The target is human Thy-1 membrane glycoprotein: QKVTSLTACLVDQSLRLDCRHENTSSSPIQYEFSLTRETKKHVLFGTVGVPEHTYRSRTNFTSKYNMKVLYLSAFTSKDEGTYTCALHHSGHSPPISSQNVTVLRDKLVKC

The starting antibody Fv, with each chain numbered sequentially: VH: QVQLVQSGAEVKKPGASVKVSCKASGYTFTDYLINWVRQAPRQGLEWMGMIHPEYGVARYAQKFKDRVTMTRDTSTSTVYMELSSLRSEDTAVYYCAREDPDGDKQLGLGYWGQGTLVTVSS VL: DIVMTQTPLSLSVTPGQPASISCRSSESLLDRKGNNYLYWYLHKPGQPPQLLIYLASNRASGVPDRFSGSGSGTDFTLKISRVEAEDVGVYYCMQGRRIPYTFGGGTKVEIK

Modelled complex:
């Protein structure tokens, strides 16, 4: 399986992340959304890491056949950084595929 | 010392709404998620949702999503849970509880309000 | 949602005897760093629930050392080495690995 793109846009006050991916029939695939700021990784949502305290109520997730969508509510400049969508065979192994997008509030387009 | 003090017991008719308050003290109110958990008579504990007091953003269990609203007032360090379209099966004790982080870990629901009995009857 | 299955439904224990409660989850509660997001609570009548054990095996502040938690992944156990009268109540496991948080069905502990 492969992440084909990760894109970001703004809807109301929420950051929307679209993680597009291939589907291959095999074992269940694990996934993770994270934010890296100043070299520190912050888990936002997924089946691999546990979301950090501050993001647990602020994230909402929807999965489609070829796309995983994450909304981060109350997006502010504190949430700027590099977002990653990663796929894993298991929560204990390195990612098999990932894509990044750098998000700056001044550069975000409306969805 | 951390303390969560809830509003008093309520008696409601089916179809009404109830709003339960939970006033926090002894810590930085905006730093900690507040969870709501209920227990109906002769039933187990049931998680209803959580709110982040800094952002005012809540997340709800699917069962309650269309009927529950969680809000907060940072000036009074108080969270609120409102449940609408009440039914007899909503009769329960409702608890607020503070979720305690430790770095990227979770130490659990360490501090609980005293509980608020909501009785829904004709 | 992660389903939590708790056994037994009740225990009747002679004072001073041990008690053991099992909790199983429908998914692993283990993260990459080796933490198990499993919690134990005691709910006594007329009181709010009390956190006993966090992250499967750590006693919360003020909890007597006769309480211990163990297990990993999907299988967890709470042990009370010597049951005392104040230990009477309903014990719940809870998973905090994923939202929504979910509780086991409870185990009522009584003194014979």
């Amino acid at each position: 399986q492969k992440v084909t793109s990760l894109t970001a846009c703004l809807v109301d006050q929420s950051l929307r992340l679209d993680c597009r991916h291939e589907n291959t029939s095999s074992s269940p695939i694990q996934y993770e959304f994270s934010l890296t700021r100043e070299t520190k990784k912050h888990v936002l949502f997924g089946t691999v890491g546990v979301p950090e305290h501050t993001y647990r109520s602020r994230t909402n997730f929807t999965s489609k056949y070829n796309m995983k969508v994450l909304y981060l509510s109350a997006f502010t400049s504190k949430d700027e950084g590099t977002y990653t969508c990663a796929l894993h065979h298991s929560g204990h192994s390195p990612p098999i595929s990932s894509q990044n997008v750098t998000v700056l509030r001044d550069k975000l387009v409306k969805c | 010392q951390v303390q969560l003090v809830q509003s008093g017991a309520e008696v409601k008719k089916p179809g009404a709404s109830v709003k339960v308050s939970c006033k926090a003290s002894g810590y930085t109110f905006t730093d900690y998620l507040i969870n709501w958990v209920r227990q109906a008579p002769r039933q187990g504990l049931e998680w209803m949702g959580m709110i982040h007091p800094e952002y005012g953003v809540a997340r709800y269990a699917q069962k309650f999503k269309d009927r529950v609203t969680m809000t907060r007032d940072t000036s009074t360090s108080t969270v609120y849970m409102e449940l609408s379209s009440l039914r007899s099966e909503d009769t329960a004790v409702y608890y607020c509880a503070r979720e305690d982080p430790d770095g990227d870990k979770q130490l659990g629901l360490g501090y609980w309000g005293q509980g608020t009995l909501v009785t829904v009857s004709s | 949602d992660i389903v939590m299955t708790q056994t037994p439904l009740s225990l009747s224990v002679t004072p001073g005897q041990p008690a053991s409660i099992s909790c199983r989850s429908s998914e692993s509660l283990l993260d990459r760093k080796g933490n198990n997001y499993l919690y134990w609570y005691l709910h006594k009548p007329g009181q709010p629930p009390q956190l006993l054990i966090y992250l499967a095996s750590n006693r919360a502040s003020g909890v007597p050392d006769r309480f211990s938690g163990s297990g990993s992944g999907t299988d967890f156990t709470l042990k009370i080495s010597r049951v005392e009268a104040e230990d009477v109540g309903v014990y719940y496991c809870m998973q905090g690995r994923r939202i929504p948080y979910t509780f086991g069905g409870g185990t009522k502990v009584e003194i014979k």

All structures and binding outcomes here come from computed predictions, not from measurements.

## Mutant 1

VH V57->A trims a CDR-H2 residue that rests against target R58 and S73. Predicted affinity improves, and this mutant becomes the parent. Alanine gives up target S73 but keeps R58 and a backbone hydrogen bond to S57, so a smaller side chain may let the loop settle more comfortably.

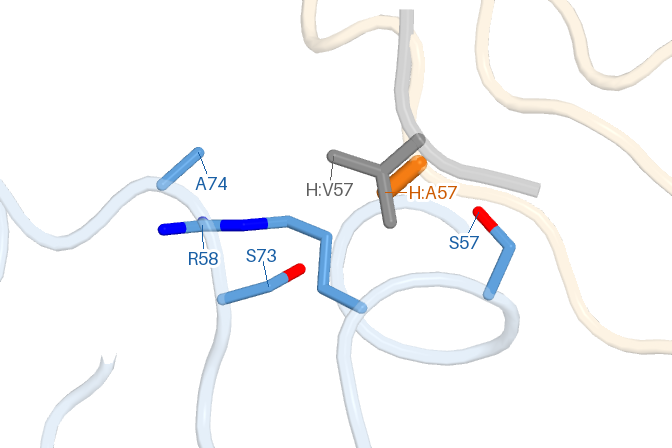
VH V57->A, with the old side chain gray, the new one orange, and target S57, R58 and S73 blue. Each close-up shows one of several predicted models, with close polar atoms joined by dashes; the text counts only contacts that most of the models share.

## Mutant 2

VH L33->H, I51->H and R59->S alter residues that respectively contact target H53, graze S57, and hydrogen-bond to the backbone of R56 and T59. The mutant is predicted to engage Thy-1 about as strongly as the parent, which stays. VH H33 bonds to target H53 and S57, VH H51 finds no lasting partner, and VH S59 keeps both backbone bonds. Contacts lost at VH H52 may offset the gains.

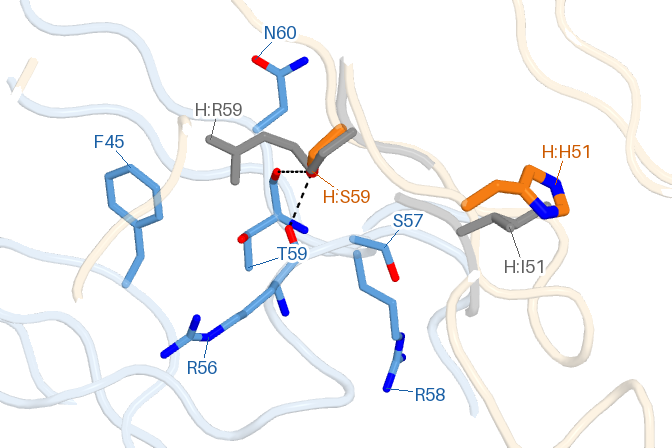
VH R59->S and I51->H beside target R56, S57 and T59.

## Mutant 3

VL R32->Y replaces a CDR-L1 arginine lying against target G91, near the likewise positive K41. Modelled association seems to hold, and the parent stays. Tyrosine removes the charge and touches target V48, G49 and H92, apparently an even trade.

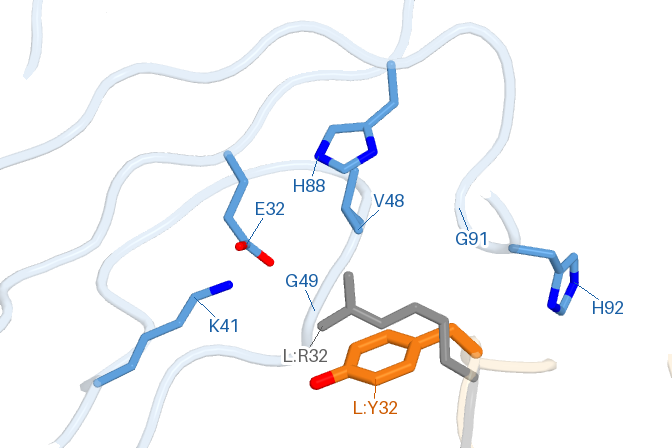
VL R32->Y among target K41, V48, G49 and H92.

## Mutant 4

In CDR-H3, VH P101->Y and Q106->I change residues touching target H53 and R56, respectively. The mutant is expected to bind slightly more avidly and becomes the parent. Both contacts persist, and isoleucine also reaches target V50. Added nonpolar contact may help, though neither mutation is tested alone.

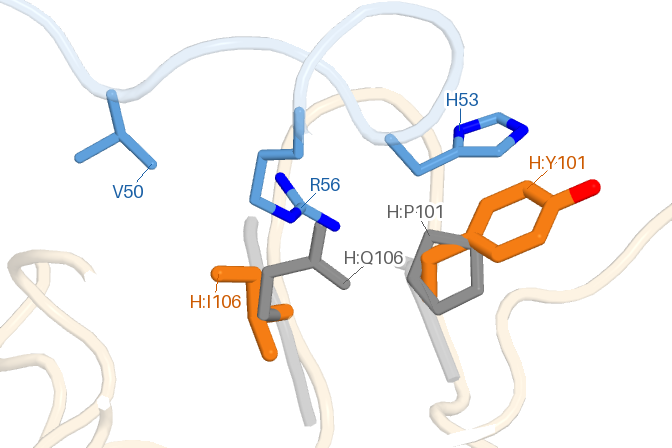
VH P101->Y and Q106->I with target V50, H53 and R56.

## Mutant 5

VH D102->E, at a position without stable contacts, joins VL R32->Y and R98->K. VL R32 now only skims the target, while VL R98 hydrogen-bonds to the backbone of target T47. Predicted affinity is essentially unaltered, and nothing is kept. Tyrosine meets target V48, but neither glutamate nor lysine holds a partner, suggesting that the T47 bond is dispensable.

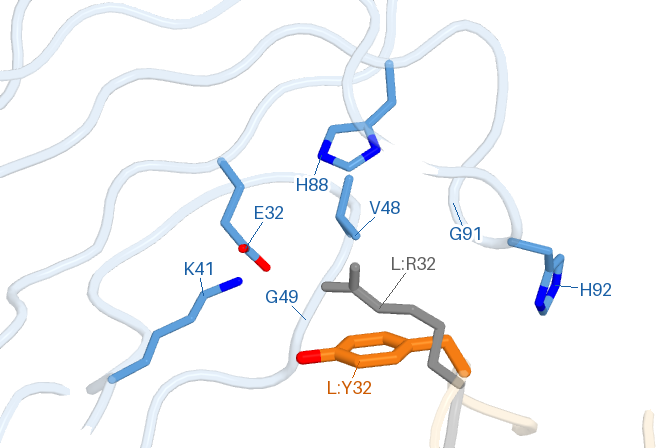
VL R32->Y near target V48, G91 and H92.

## Mutant 6

VH R59->V and VL R98->S remove arginines that hydrogen-bond to the target backbone at R56 and T47, respectively. The mutant is predicted to engage Thy-1 far less strongly and is dropped. Both bonds vanish, as does the salt bridge from VH E99 to target R56. Since mutant 5 tolerates losing the T47 bond, suspicion falls on valine, whose side chain, unlike arginine or serine, cannot hydrogen-bond.

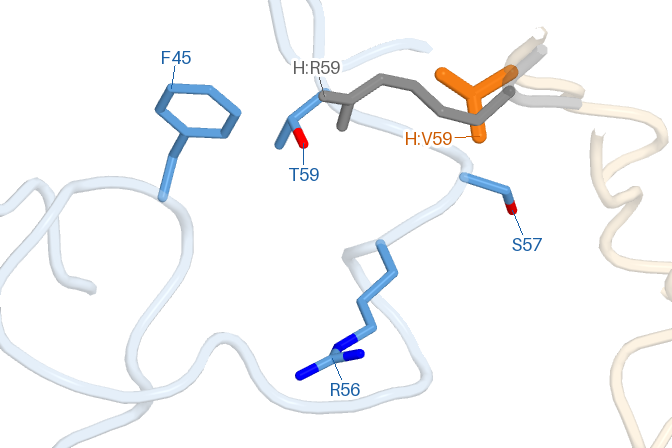
VH R59->V beside target R56, S57 and T59.

## Mutant 7

VH R59->Y changes the same neighbor of target R56 and S57, while VL Y37->L replaces a ring resting on target V50. Modelled association seems to deteriorate sharply, so the parent stays. No reliable pose emerges, so contacts cannot show which mutation is responsible.

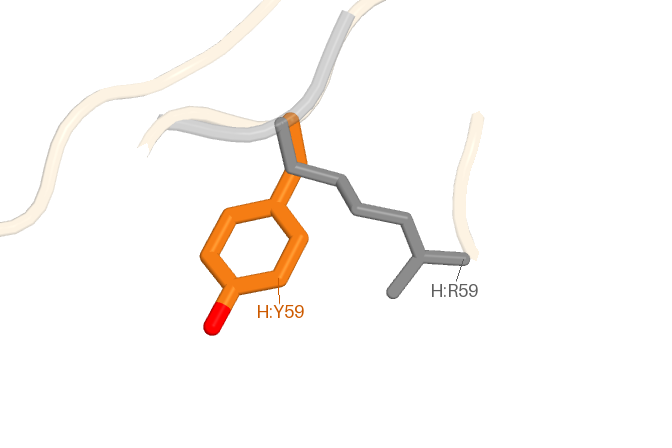
VH R59->Y, with the parent overlaid on the new pose and no target residue near enough to draw.

## Mutant 8

VH A57->N enlarges the residue against target R58, and VH E99->T replaces the acid paired with target R56. The mutant is expected to bind far less avidly and is discarded. Its placement is uncertain, but crowding in CDR-H2 and loss of the charge pair are both plausible causes.

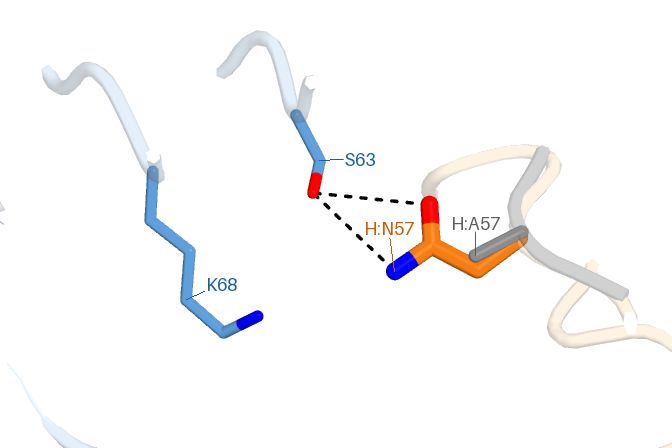
VH A57->N near target S63 and K68, with the parent overlaid on the new pose.

## Mutant 9

VH E54->K reverses the charge of a CDR-H2 residue that has no consistent target partner. Predicted affinity is slightly compromised, and glutamate stays. The lysine lies near target K78, so mild repulsion is a likely explanation.

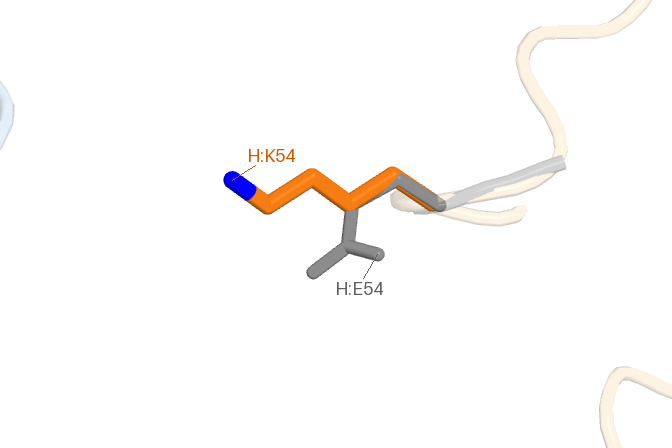
VH E54->K, with no target residue near enough to draw.

## Mutant 10

VH Y101->P restores proline against target H53, and VL R32->Y replaces the arginine skimming target V48, H88, G91 and H92. In the prediction, the mutant probably engages Thy-1 less strongly, and it is set aside. Proline still touches target H53, and the new tyrosine meets G49. Because VL R32->Y alone is neutral in mutant 3, losing the CDR-H3 aromatic ring is the likelier cost.

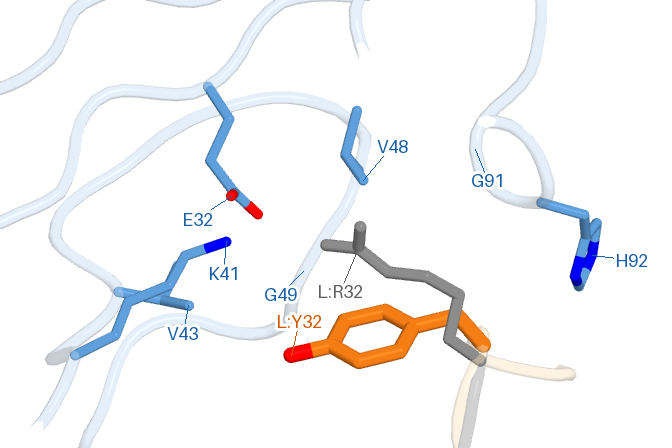
VL R32->Y near target V48, G49 and H92.

## Mutant 11

VL R32->T shortens that same loosely engaged arginine. Modelled association seems to hold, and the parent is unchanged. Threonine only brushes target G91 and H92, and VL R98 lets go of target T47, again suggesting that neither position contributes much.

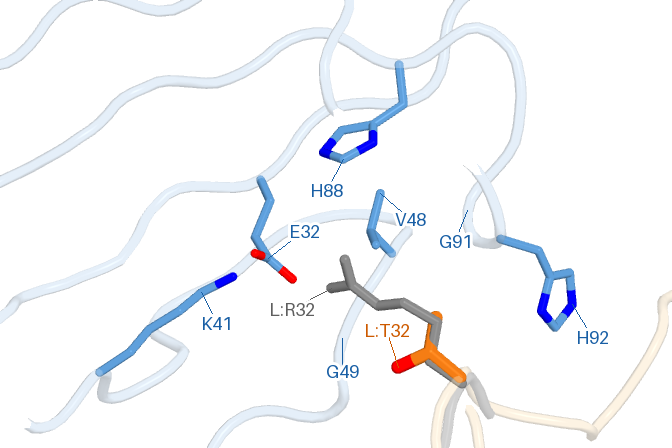
VL R32->T near target V48, G91 and H92.

## Mutant 12

VH D31->K and G56->D accompany VL R32->Y. VH D31 grazes target H53, VH G56 has no regular partner, and VL R32 skims target V48 and nearby residues. The mutant is expected to bind slightly more avidly, and all three mutations enter the parent. Tyrosine rests on target V48, the new charged residues add no contacts, and VH H52 shifts from target T54 to H53. These contacts do not clearly explain the gain.

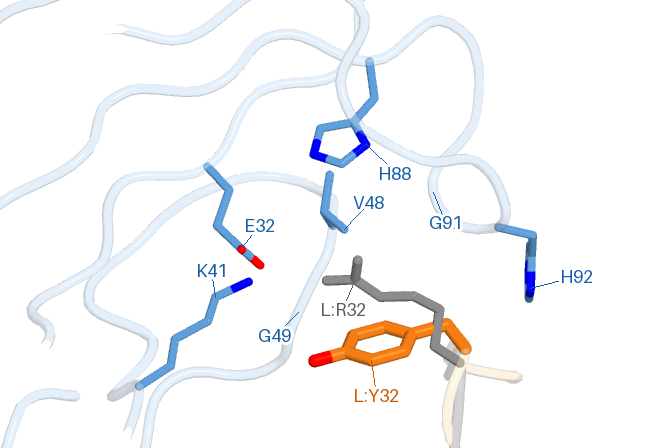
VL R32->Y with target K41, V48 and H92.

## Mutant 13

VL Y37->F removes the hydroxyl from the ring against target V50. Predicted affinity is about unaltered, and tyrosine stays. Phenylalanine keeps the contact, so the ring seems sufficient. VL Y101 loses its hydrogen bond to target R56 without evident cost.

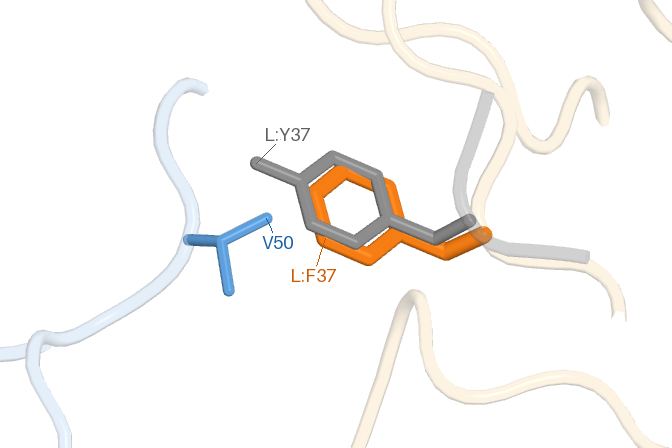
VL Y37->F beside target V50.

## Mutant 14

VH L33->Y, VH E99->I and VL I99->K change three residues surrounding target R56, the first also touching H53. The mutant is predicted to engage Thy-1 far less strongly and is dropped. There is no trustworthy pose to inspect, but removing an acid while adding bulk and positive charge plausibly spoils a site for arginine.

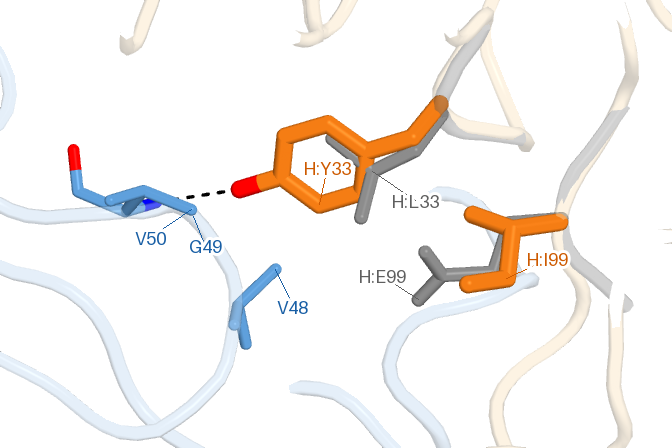
VH L33->Y and E99->I near target V48, G49 and V50, with the parent overlaid on the new pose.

## Mutant 15

VH A57->V and Y101->P revert the residues against target R58 and H53, respectively. Modelled association seems to deteriorate greatly, and neither is kept. Both contacts survive and valine regains target S73, yet target R56 loses VH L33 and its salt bridge with VH E99. The reversions may shift how the loops sit around that arginine.

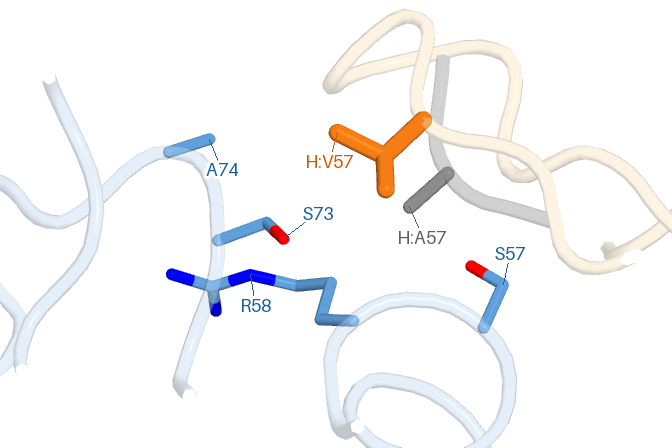
VH A57->V beside target S57, R58 and S73.

## Mutant 16

VH H52->F, VH A57->V and VL R98->K alter the partners of target H53, R58 and T47, respectively. The mutant is expected to bind far less avidly, so the parent stays. Phenylalanine lies against target T54, valine keeps alanine's contacts, and lysine scarcely reaches target T47. Valine is a suspect given mutants 1 and 15, though phenylalanine may contribute.

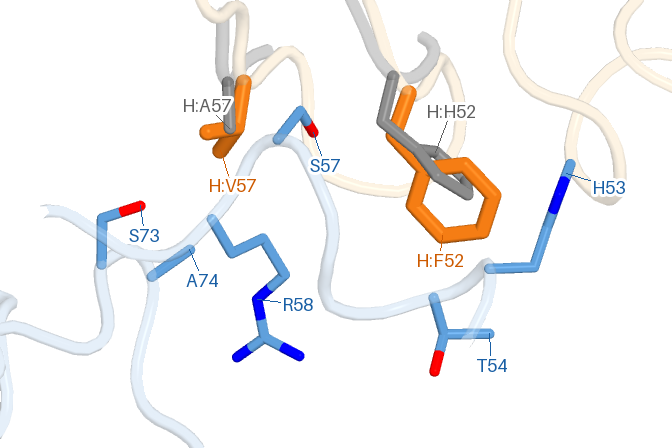
VH A57->V and H52->F among target H53, T54, S57 and R58.

## Mutant 17

VH Y55->Q replaces a CDR-H2 ring lying against target R58 and A74. Predicted affinity is severely compromised, and tyrosine stays. Glutamine still touches target R58 and gains a hydrogen bond to T54, but loses A74. That bond apparently cannot replace a broad aromatic surface.

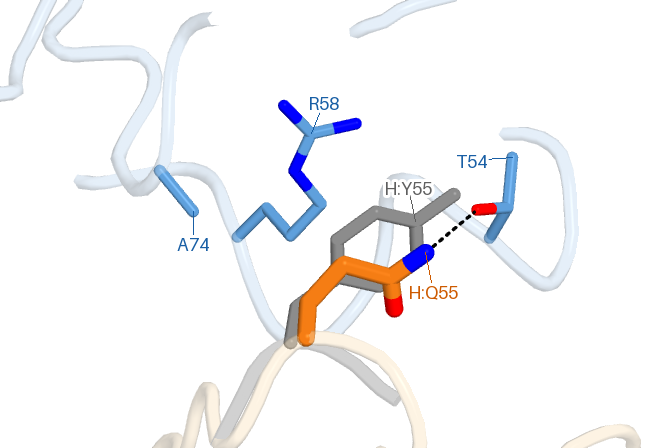
VH Y55->Q with target T54, R58 and A74.

## Mutant 18

VH I106->F enlarges the residue touching target V50 and R56. The mutant is predicted to engage Thy-1 about as strongly as the parent and is not adopted. Phenylalanine loses target V50 and only grazes R56, but new backbone hydrogen bonds involving VH L33 and H52 may compensate.

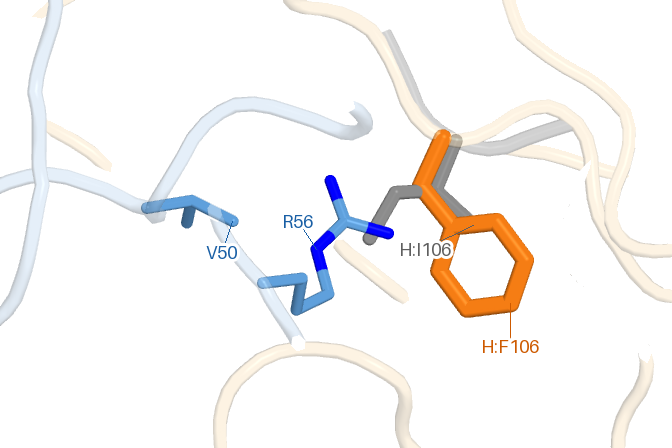
VH I106->F beside target V50 and R56.

## The resulting design

The best design is mutant 12, which carries VH D31->K, G56->D, V57->A, P101->Y and Q106->I, plus VL R32->Y. It has a confidently modelled interface and is predicted to bind far better than the start.

Its sequence: VH: QVQLVQSGAEVKKPGASVKVSCKASGYTFTKYLINWVRQAPRQGLEWMGMIHPEYDAARYAQKFKDRVTMTRDTSTSTVYMELSSLRSEDTAVYYCAREDYDGDKILGLGYWGQGTLVTVSS VL: DIVMTQTPLSLSVTPGQPASISCRSSESLLDYKGNNYLYWYLHKPGQPPQLLIYLASNRASGVPDRFSGSGSGTDFTLKISRVEAEDVGVYYCMQGRRIPYTFGGGTKVEIK

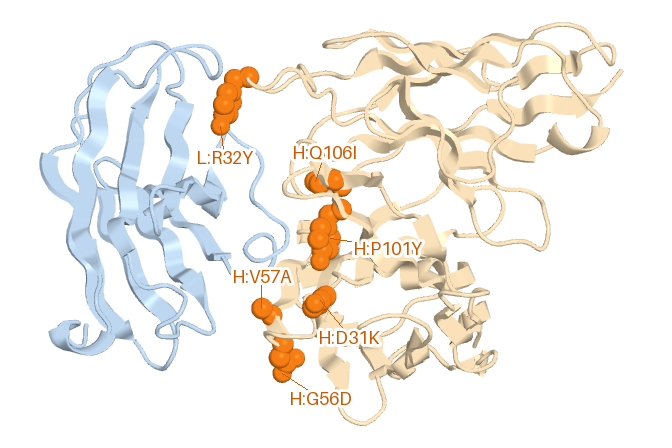
The final complex, with Thy-1 pale blue, the binder pale orange, and side chains that differ from the start as orange spheres.

## What Thy-1 wants from a binder

The predictions favor a heavy chain fitted around target H53 to R58. The clearest preferences, each from a single mutation, are aromatic tyrosine at VH 55 and small alanine at VH 57. Combined mutations suggest keeping VH E99 paired with target R56 amid nonpolar VH L33 and VL I99, along with a compact or flexible hydrogen-bond donor at VH 59 and probably tyrosine at VH 101.

The predictions allow more freedom at VL 32, VL 98 and VH 106, and accept tyrosine or phenylalanine at VL 37 against target V50. They disfavor enlarging VH 57, removing the ring at VH 55, disturbing the site around target R56 and, more mildly, placing a positive charge at VH 54 near target K78.